# Reading an antibody interface with a Parcubacteria Fe-S cluster protein

An arginine on a helix of the target, an Fe-S cluster protein from the Parcubacteria group, lies where both chains of an antibody Fv reach it. Every structure and binding change described here is a computed prediction, not an observation.

Target sequence: MDLYQQNILDYYRHPRCNQKITEANYSAEVSNPLCGDRIEIYLQTSGDKIKQAVWQGEGCVLSLAAADMLAEYLQNKSLTAIDTIDKDWIIKTLGVNPSPSRLKCALLPLEALKKSLANN

Starting Fv: VH: QVQLQQSGPRLVRPSQTLSLTCAISGDSLSSSGVKSSWIRQSPSRGLEWLGRTYYGNYWRNEYAVSVKSRITVNPDTSRNQFTLQLNSVTPEDTALYYCARGGPESPDIDLAYWGQGTLVTVSS VL: QSALTQPASVSGSPGQSITISCTGTSSDPLDLLLLTWYQQHPDKAPKVLLYYVSKRPSGVSSRFSGSKSGNTASLTISGLQAEDQADYHCSSHLVREKYVFGGGTKLTVL

The two are predicted to dock like this:
Amino acid sequence: MDLYQQNILDYYRHPRCNQKITEANYSAEVSNPLCGDRIEIYLQTSGDKIKQAVWQGEGCVLSLAAADMLAEYLQNKSLTAIDTIDKDWIIKTLGVNPSPSRLKCALLPLEALKKSLANN
Amino acid sequence: QVQLQQSGPRLVRPSQTLSLTCAISGDSLSSSGVKSSWIRQSPSRGLEWLGRTYYGNYWRNEYAVSVKSRITVNPDTSRNQFTLQLNSVTPEDTALYYCARGGPESPDIDLAYWGQGTLVTVSS
Amino acid sequence: QSALTQPASVSGSPGQSITISCTGTSSDPLDLLLLTWYQQHPDKAPKVLLYYVSKRPSGVSSRFSGSKSGNTASLTISGLQAEDQADYHCSSHLVREKYVFGGGTKLTVL
């Protein structure tokens, strides 16, 4: 098992940002019926700064690890940091080149994040 | 030592709800990240994972796609036990039902400890 | 059918090594990260032999070893003993079915 796979498993088993919060400035839920994944993202902000980013949901190892890595990265970042997060960022952060079906699951947290901003 | 003791009826009528309970000793149900799961086994389907509950800053549930519309797994922290509810059963739900749980020292093993098994027959 | 495929049966003689395969439906190496092997004797609950493909829990003999190549995981039992006669199952966390078990393999010690 290489270091990237070990890191993915660590985030999956020991998530840092898998939490419930009662109020958020930005939130959204997305699902992928093909894999059964469901990801909710919540951002609590003060001005332009993300004070807390958390997620909830269910899914495969890759989807949940990506959600946690994304939320952890966003802690204390400016909302404009979200503009630099795309498919390539997710792939680089995971350190793997997933199959097409796994890629769709891995991108679900990013989709939820983008939707959360559009909903506001 | 972690031990799992199952209880519940062995005969259920079609269309009714199957309810089973798994009592935990030697560990807390709410130990962070430790999964409490239900599995069943039949000759035609082999081992089937049904679902699980666990605490990780909040209570989380995950269910197999095949039963997701009919299943609930509930933690009961006051009694240190968790339950399976499977609605609208048919004879195809006849199986040997197990609860299983991770260990307090190795949460990386999701099905480390198993209950004794309960053979549930769904029949008129 | 299960998304994890195992042979229905394997056999071996005492002292030999045997290998049981567990193959996923995808070539994605991430399908088997949580690959777990179980031993089940008649009328008993399964017991974990290996997790994360190749890691042994405390108390499991070093005669049991695991490996992965592509989408196939392998359980190897060296120094086969009569007590190894049992059913063997694999499980993993897959994209479509969440947590799934293989169909099981009956090992006969000749």

The prefixes H: and L: mark the antibody's heavy and light chains, each numbered sequentially. Unprefixed residues, like that arginine, Arg13, belong to the target. Each trial modifies the current lead, initially the starting Fv.

## Arginine in place of H:Asp110, glycine in place of L:Leu94

H:Asp110 in CDR-H3 forms a salt bridge with Arg13, while L:Leu94 in CDR-L3 grazes Arg102. Is binding gained or reduced with these swaps?

Predicted binding is greatly reduced, so both are dropped. No reliable pose emerges. Arginine probably repels Arg13, though glycine may also loosen its loop.

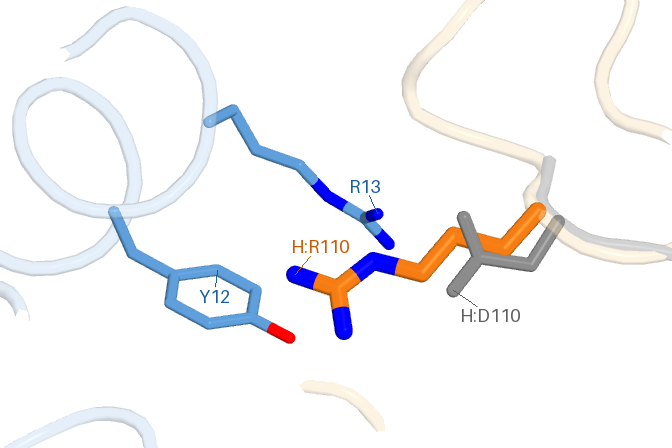
Arginine in place of H:Asp110, overlaid on the earlier pose, with the old side chain gray, the new one orange and the target's Tyr12 and Arg13 blue. These views use one predicted model apiece and draw its polar contacts as dashes; the text counts only contacts that most of the models share.

## Aspartate in place of L:Leu34

L:Leu34 in CDR-L1 rests against Leu9, Tyr12 and Val61. Would aspartate here be considered an affinity-maturing change?

No, it sharply erodes predicted affinity and is discarded. The variant's placement is uncertain, but burying a charge among these largely nonpolar side chains is probably costly.

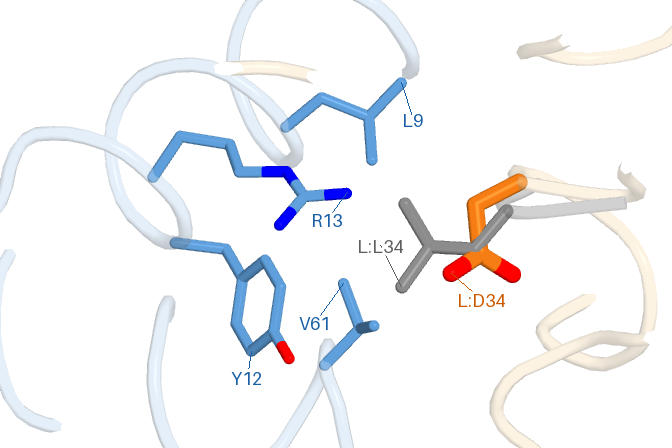
Aspartate in place of L:Leu34, overlaid on the earlier pose beside Leu9, Tyr12 and Val61.

## Arginine in place of H:Glu105, isoleucine in place of L:Asp31

H:Glu105 in CDR-H3 has no lasting target contact, while L:Asp31 in CDR-L1 pairs with Arg102. Which binds more tightly, this variant or the current lead?

The current lead, by a wide predicted margin, so it stays. No dependable pose shows whether the charge reversal, the removed salt bridge or both are responsible.

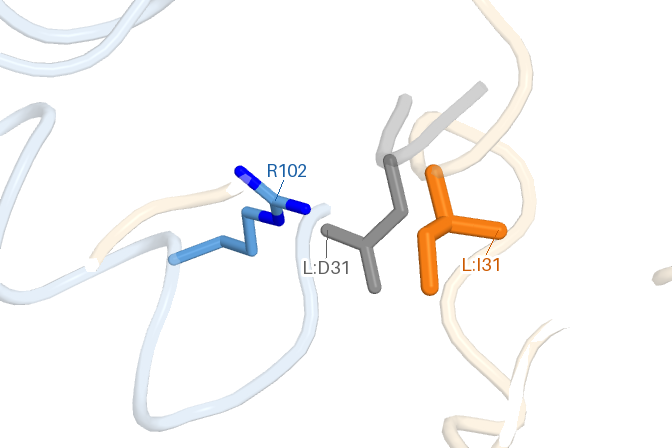
Isoleucine in place of L:Asp31, with Arg102.

## Alanine in place of L:Asp28, tyrosine in place of L:Leu34

In CDR-L1, L:Asp28 hydrogen-bonds to Ser99 and pairs with Arg102, while L:Leu34 meets Leu9, Tyr12 and Val61. Were the binder to carry both swaps, how would it fare?

It is predicted to fare far worse, and neither is kept. Its pose is unresolved. Alanine cannot make aspartate's side-chain bonds, and tyrosine may crowd the leucine's niche.

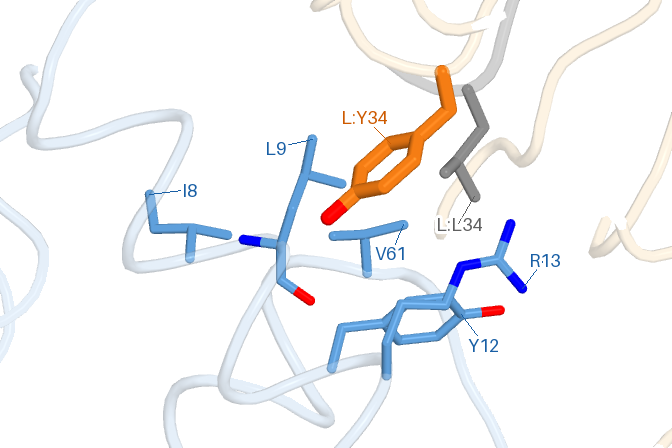
Tyrosine in place of L:Leu34, overlaid on the earlier pose beside Leu9, Tyr12 and Val61.

## Tryptophan in place of H:Asp108

H:Asp108 in CDR-H3 hydrogen-bonds through its backbone to Arg13. Can tryptophan be regarded as beneficial for engaging the target?

No, it is predicted to be highly detrimental and is set aside. No clear pose results. A backbone bond does not require aspartate, so the large indole may instead disturb this design's loop shape.

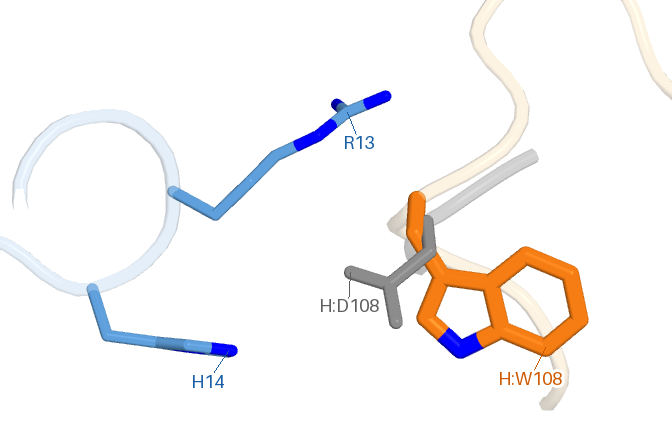
Tryptophan in place of H:Asp108, with Arg13 and His14.

## Glutamine in place of H:Pro107, tyrosine in place of L:Asp28

H:Pro107 in CDR-H3 brushes Arg13, and L:Asp28 holds Ser99 and Arg102. Is binding gained or reduced with this pair?

Modelled binding is greatly reduced, leaving the current lead unchanged. The complex cannot be placed reliably. Losing proline's rigidity, aspartate's charge or both could account for the drop.

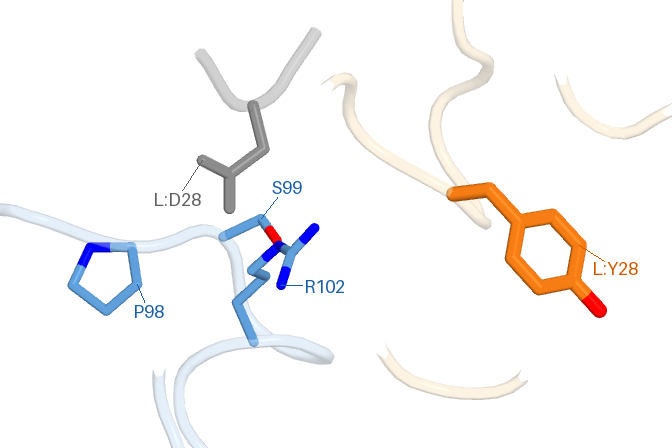
Tyrosine in place of L:Asp28, overlaid on the earlier pose beside Pro98, Ser99 and Arg102.

## Tryptophan in place of H:Gly56, serine in place of L:Val95

H:Gly56 in CDR-H2 just reaches Asn18, while L:Val95 in CDR-L3 lies against Cys35 and Arg102. Would these swaps count as affinity-maturing?

Yes, they mature predicted affinity, and the variant becomes the current lead. Tryptophan covers His14 and Pro15 and hydrogen-bonds to the Pro15 backbone. Serine touches Cys60 and hydrogen-bonds to Arg102. Elsewhere, L:His93 gains Tyr12 and H:Tyr58 releases Asn18. Either the added aromatic surface or serine's hydroxyl could be helping.

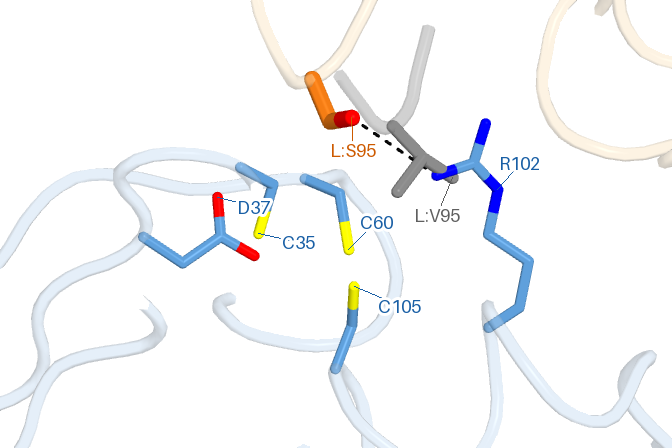
Serine in place of L:Val95, with Cys35, Cys60 and Arg102.

## Glutamate in place of H:Ile109

H:Ile109 in CDR-H3 only skims Arg13. Compare the glutamate variant with the current lead: which binds more tightly?

The current lead is predicted to bind far more tightly and is retained. Glutamate scarcely reaches Tyr12 and Arg13, and the salt bridge from H:Asp110 to Arg13 disappears. Another acid in this acidic loop may disrupt the existing pairing.

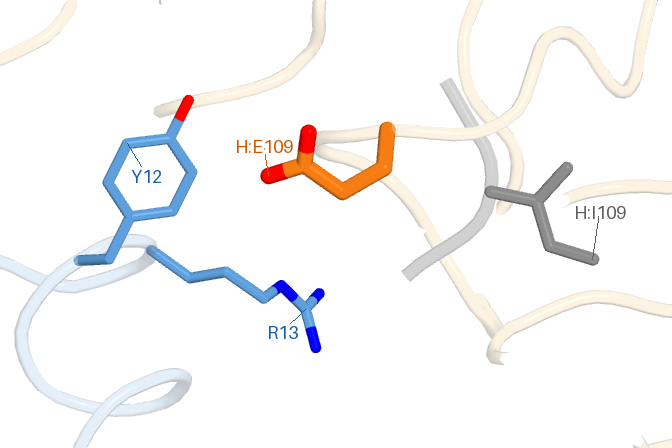
Glutamate in place of H:Ile109 near Tyr12 and Arg13, with the old binder overlaid on the new pose.

## Asparagine in place of H:Trp56

H:Trp56 lies over His14 and Pro15, bonding to the latter's backbone. Were the binder to carry asparagine, how would it fare?

It is expected to fare worse, so tryptophan stays. Asparagine merely grazes Asn18, and H:Asn57 loses its bond to that residue's backbone. This lone swap suggests that tryptophan's broad ring contributes in its own right.

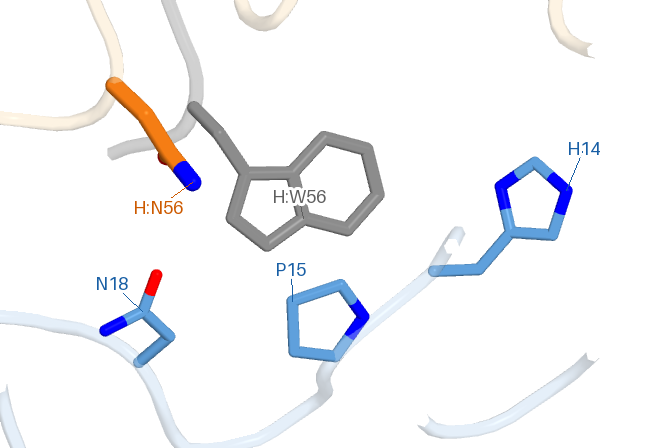
Asparagine in place of H:Trp56, with His14, Pro15 and Asn18.

## Histidine in place of H:Tyr58, proline in place of H:Asp110

H:Tyr58 in CDR-H2 leans on Gln19 and Lys20, and H:Asp110 pairs with Arg13. Can these swaps be regarded as beneficial?

No, they are computed to be severely detrimental and are dropped. There is no trustworthy pose. Proline removes a partner of Arg13 and may distort CDR-H3, while the smaller histidine may give up surface contact.

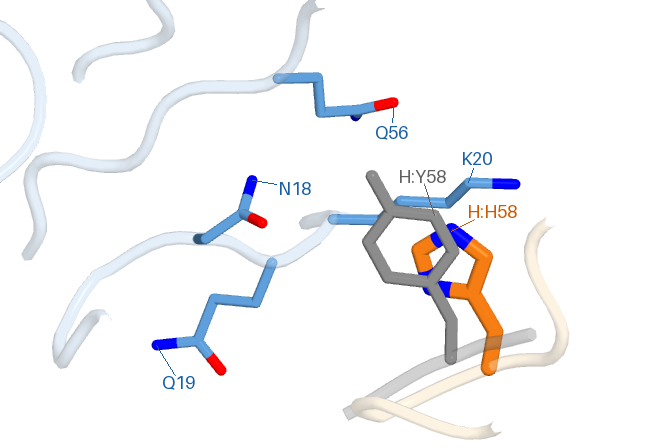
Histidine in place of H:Tyr58, overlaid on the earlier pose beside Asn18, Gln19, Lys20 and Gln56.

## Tyrosine in place of H:Asn57

H:Asn57 in CDR-H2 hydrogen-bonds to the Asn18 backbone and touches Gln19. Is binding gained or reduced with tyrosine?

Binding is gained in the prediction, and tyrosine joins the current lead. It rests on Gln19 without the old hydrogen bond, while H:Tyr58 leaves Gln56 and the framework's H:Lys68 loses its salt bridge with Glu58. The ring may fit the surface better, but the contacts alone do not explain the gain.

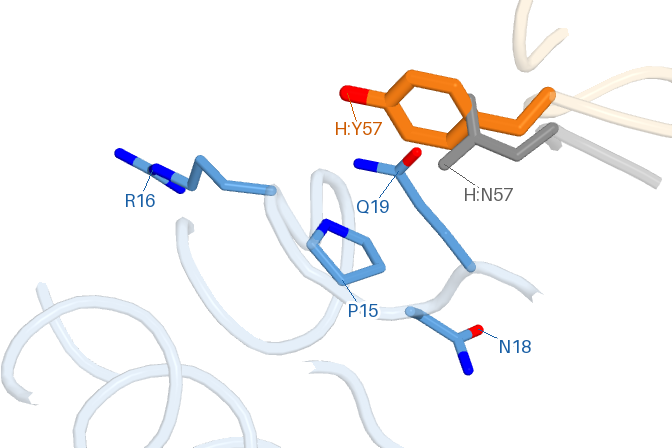
Tyrosine in place of H:Asn57, with Pro15, Arg16, Asn18 and Gln19.

## Histidine in place of H:Arg60

H:Arg60 in CDR-H2 hydrogen-bonds to the backbone and side chain of Asn18. Would histidine be considered affinity-maturing?

Yes, it matures computed affinity and is carried forward. Histidine hardly contacts Asn18. H:Lys68 regains Glu58 and L:Arg96 meets Cys35, though L:Asp28 loses its salt bridge with Arg102. A shorter, mostly neutral side chain may let its neighbours settle more favorably.

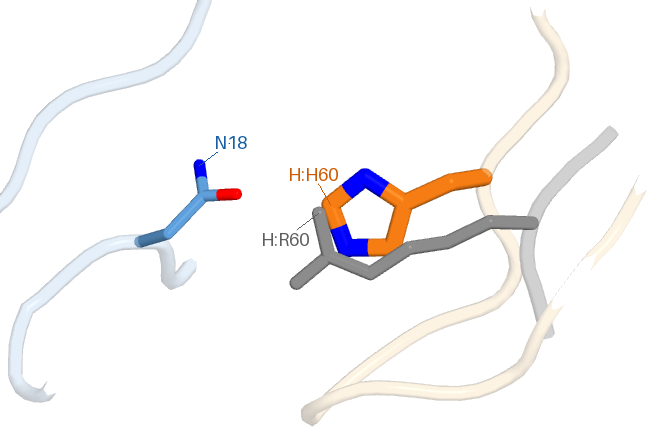
Histidine in place of H:Arg60, with Asn18.

## Glutamate in place of L:His93, lysine in place of L:Glu97

In CDR-L3, L:His93 sits against Tyr12, while L:Glu97 has no steady target partner. Which binds more tightly, this variant or the current lead?

The variant does, as modelled, and becomes the current lead. Glutamate keeps the Tyr12 contact and adds a hydrogen bond, while lysine brushes Gly36 and Glu58. L:Asp28 recovers its salt bridge with Arg102, and L:Lys98 loses one with Glu58. A carboxylate plausibly suits the Tyr12 hydroxyl, but neither swap is tested alone.

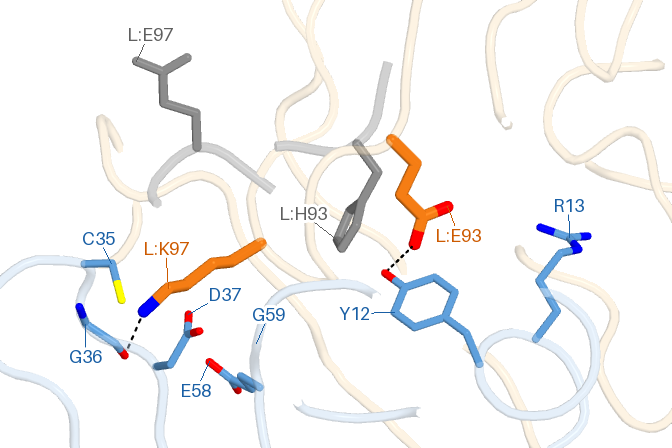
Glutamate in place of L:His93 and lysine in place of L:Glu97, with Tyr12, Gly36 and Glu58.

## Isoleucine in place of L:Asp31

L:Asp31 still forms a salt bridge with Arg102. Were the binder to carry isoleucine here, how would it fare?

It is predicted to be on par with the current lead, which keeps aspartate. Isoleucine makes no lasting contact, but L:Asp28 may suffice for Arg102. This points to arginine in place of H:Glu105 as the earlier liability, although the surrounding design has changed.

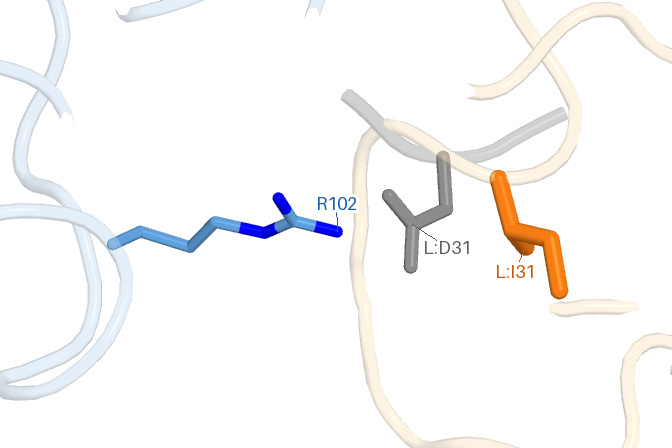
Isoleucine in place of L:Asp31, with Arg102.

## Tyrosine in place of H:Asp108

H:Asp108 now forms a salt bridge with Arg13. Can tyrosine be regarded as beneficial?

No, it is predicted to be inconsequential and is not adopted. Tyrosine only grazes Arg13, while L:Tyr52 regains contact with Leu9. The bridge seems dispensable, perhaps because H:Asp110 remains. Tryptophan's earlier penalty may reflect its greater bulk or the different design around it.

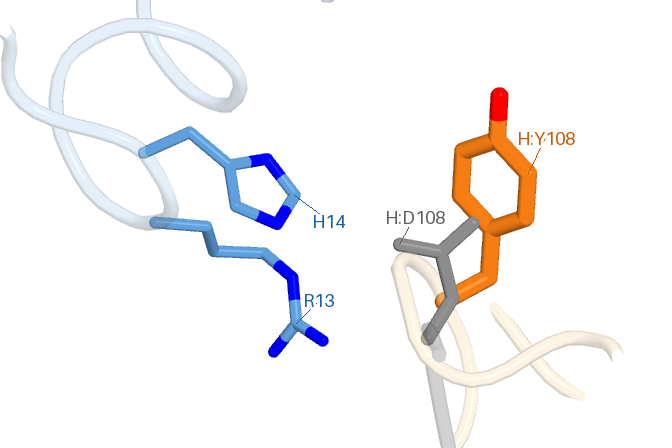
Tyrosine in place of H:Asp108, with Arg13 and His14.

## Aspartate in place of H:Lys35, isoleucine in place of L:Leu94

H:Lys35 in CDR-H1 holds a like charge near Arg13, and L:Leu94 now skims Cys60 and Val61. Is binding gained or reduced with these swaps?

Predicted binding is greatly reduced, and neither is kept. Aspartate finds no steady target partner, while isoleucine keeps leucine's faint contacts. H:Pro107 loses a hydrogen bond to Arg13 and L:Arg96 loses one to Asn18, though others form. Either swap may reshape a loop, but the contacts leave the cause unclear.

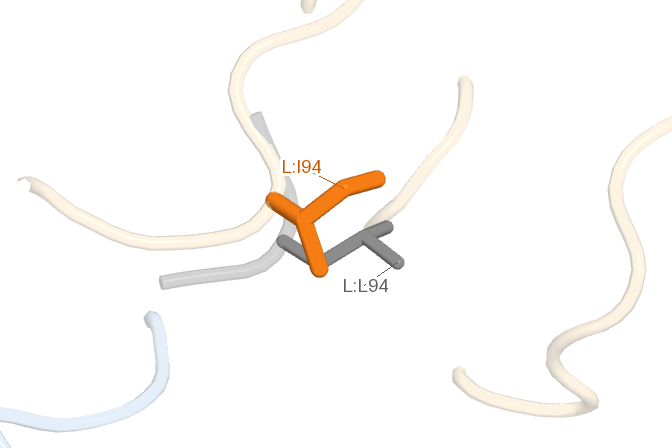
Isoleucine in place of L:Leu94, with no target residue close enough to draw.

## What this target wants from a binder

The best design overall is predicted to bind far better than the start. It carries H:Trp56, H:Tyr57, H:His60, L:Glu93, L:Ser95 and L:Lys97.

Final Fv: VH: QVQLQQSGPRLVRPSQTLSLTCAISGDSLSSSGVKSSWIRQSPSRGLEWLGRTYYWYYWHNEYAVSVKSRITVNPDTSRNQFTLQLNSVTPEDTALYYCARGGPESPDIDLAYWGQGTLVTVSS VL: QSALTQPASVSGSPGQSITISCTGTSSDPLDLLLLTWYQQHPDKAPKVLLYYVSKRPSGVSSRFSGSKSGNTASLTISGLQAEDQADYHCSSELSRKKYVFGGGTKLTVL

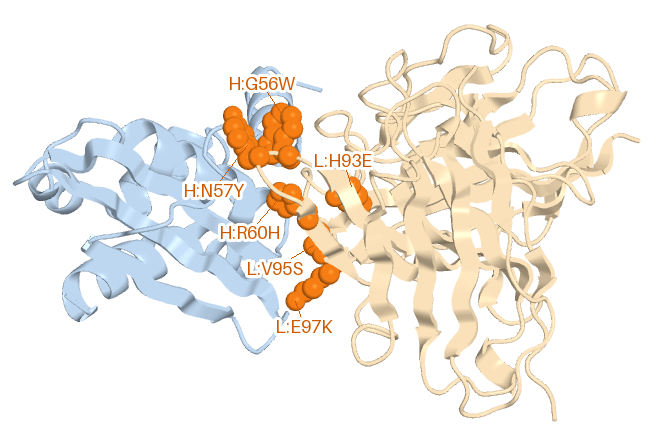
The final complex, with the target pale blue, the binder pale orange and side chains that differ from the start as orange spheres.

The predictions favor aromatic rings at H:56, H:57 and H:58, spread along the target from His14 to Lys20, and histidine over arginine at H:60. They favor nonpolar leucine at L:34, against Leu9 and Tyr12. On the evidence of contacts and paired swaps, they also favor acids at H:110 for Arg13, L:28 for Ser99 and Arg102, and L:93 for Tyr12, along with serine at L:95 and lysine at L:97. The salt bridges from L:Asp31 and H:Asp108 each appear optional.

The predictions disfavor acids at L:34 and H:109, asparagine at H:56 and, at least in the starting design, tryptophan at H:108. Charge reversals at H:35, H:105 and H:110 are also suspect, though each is seen only alongside another swap.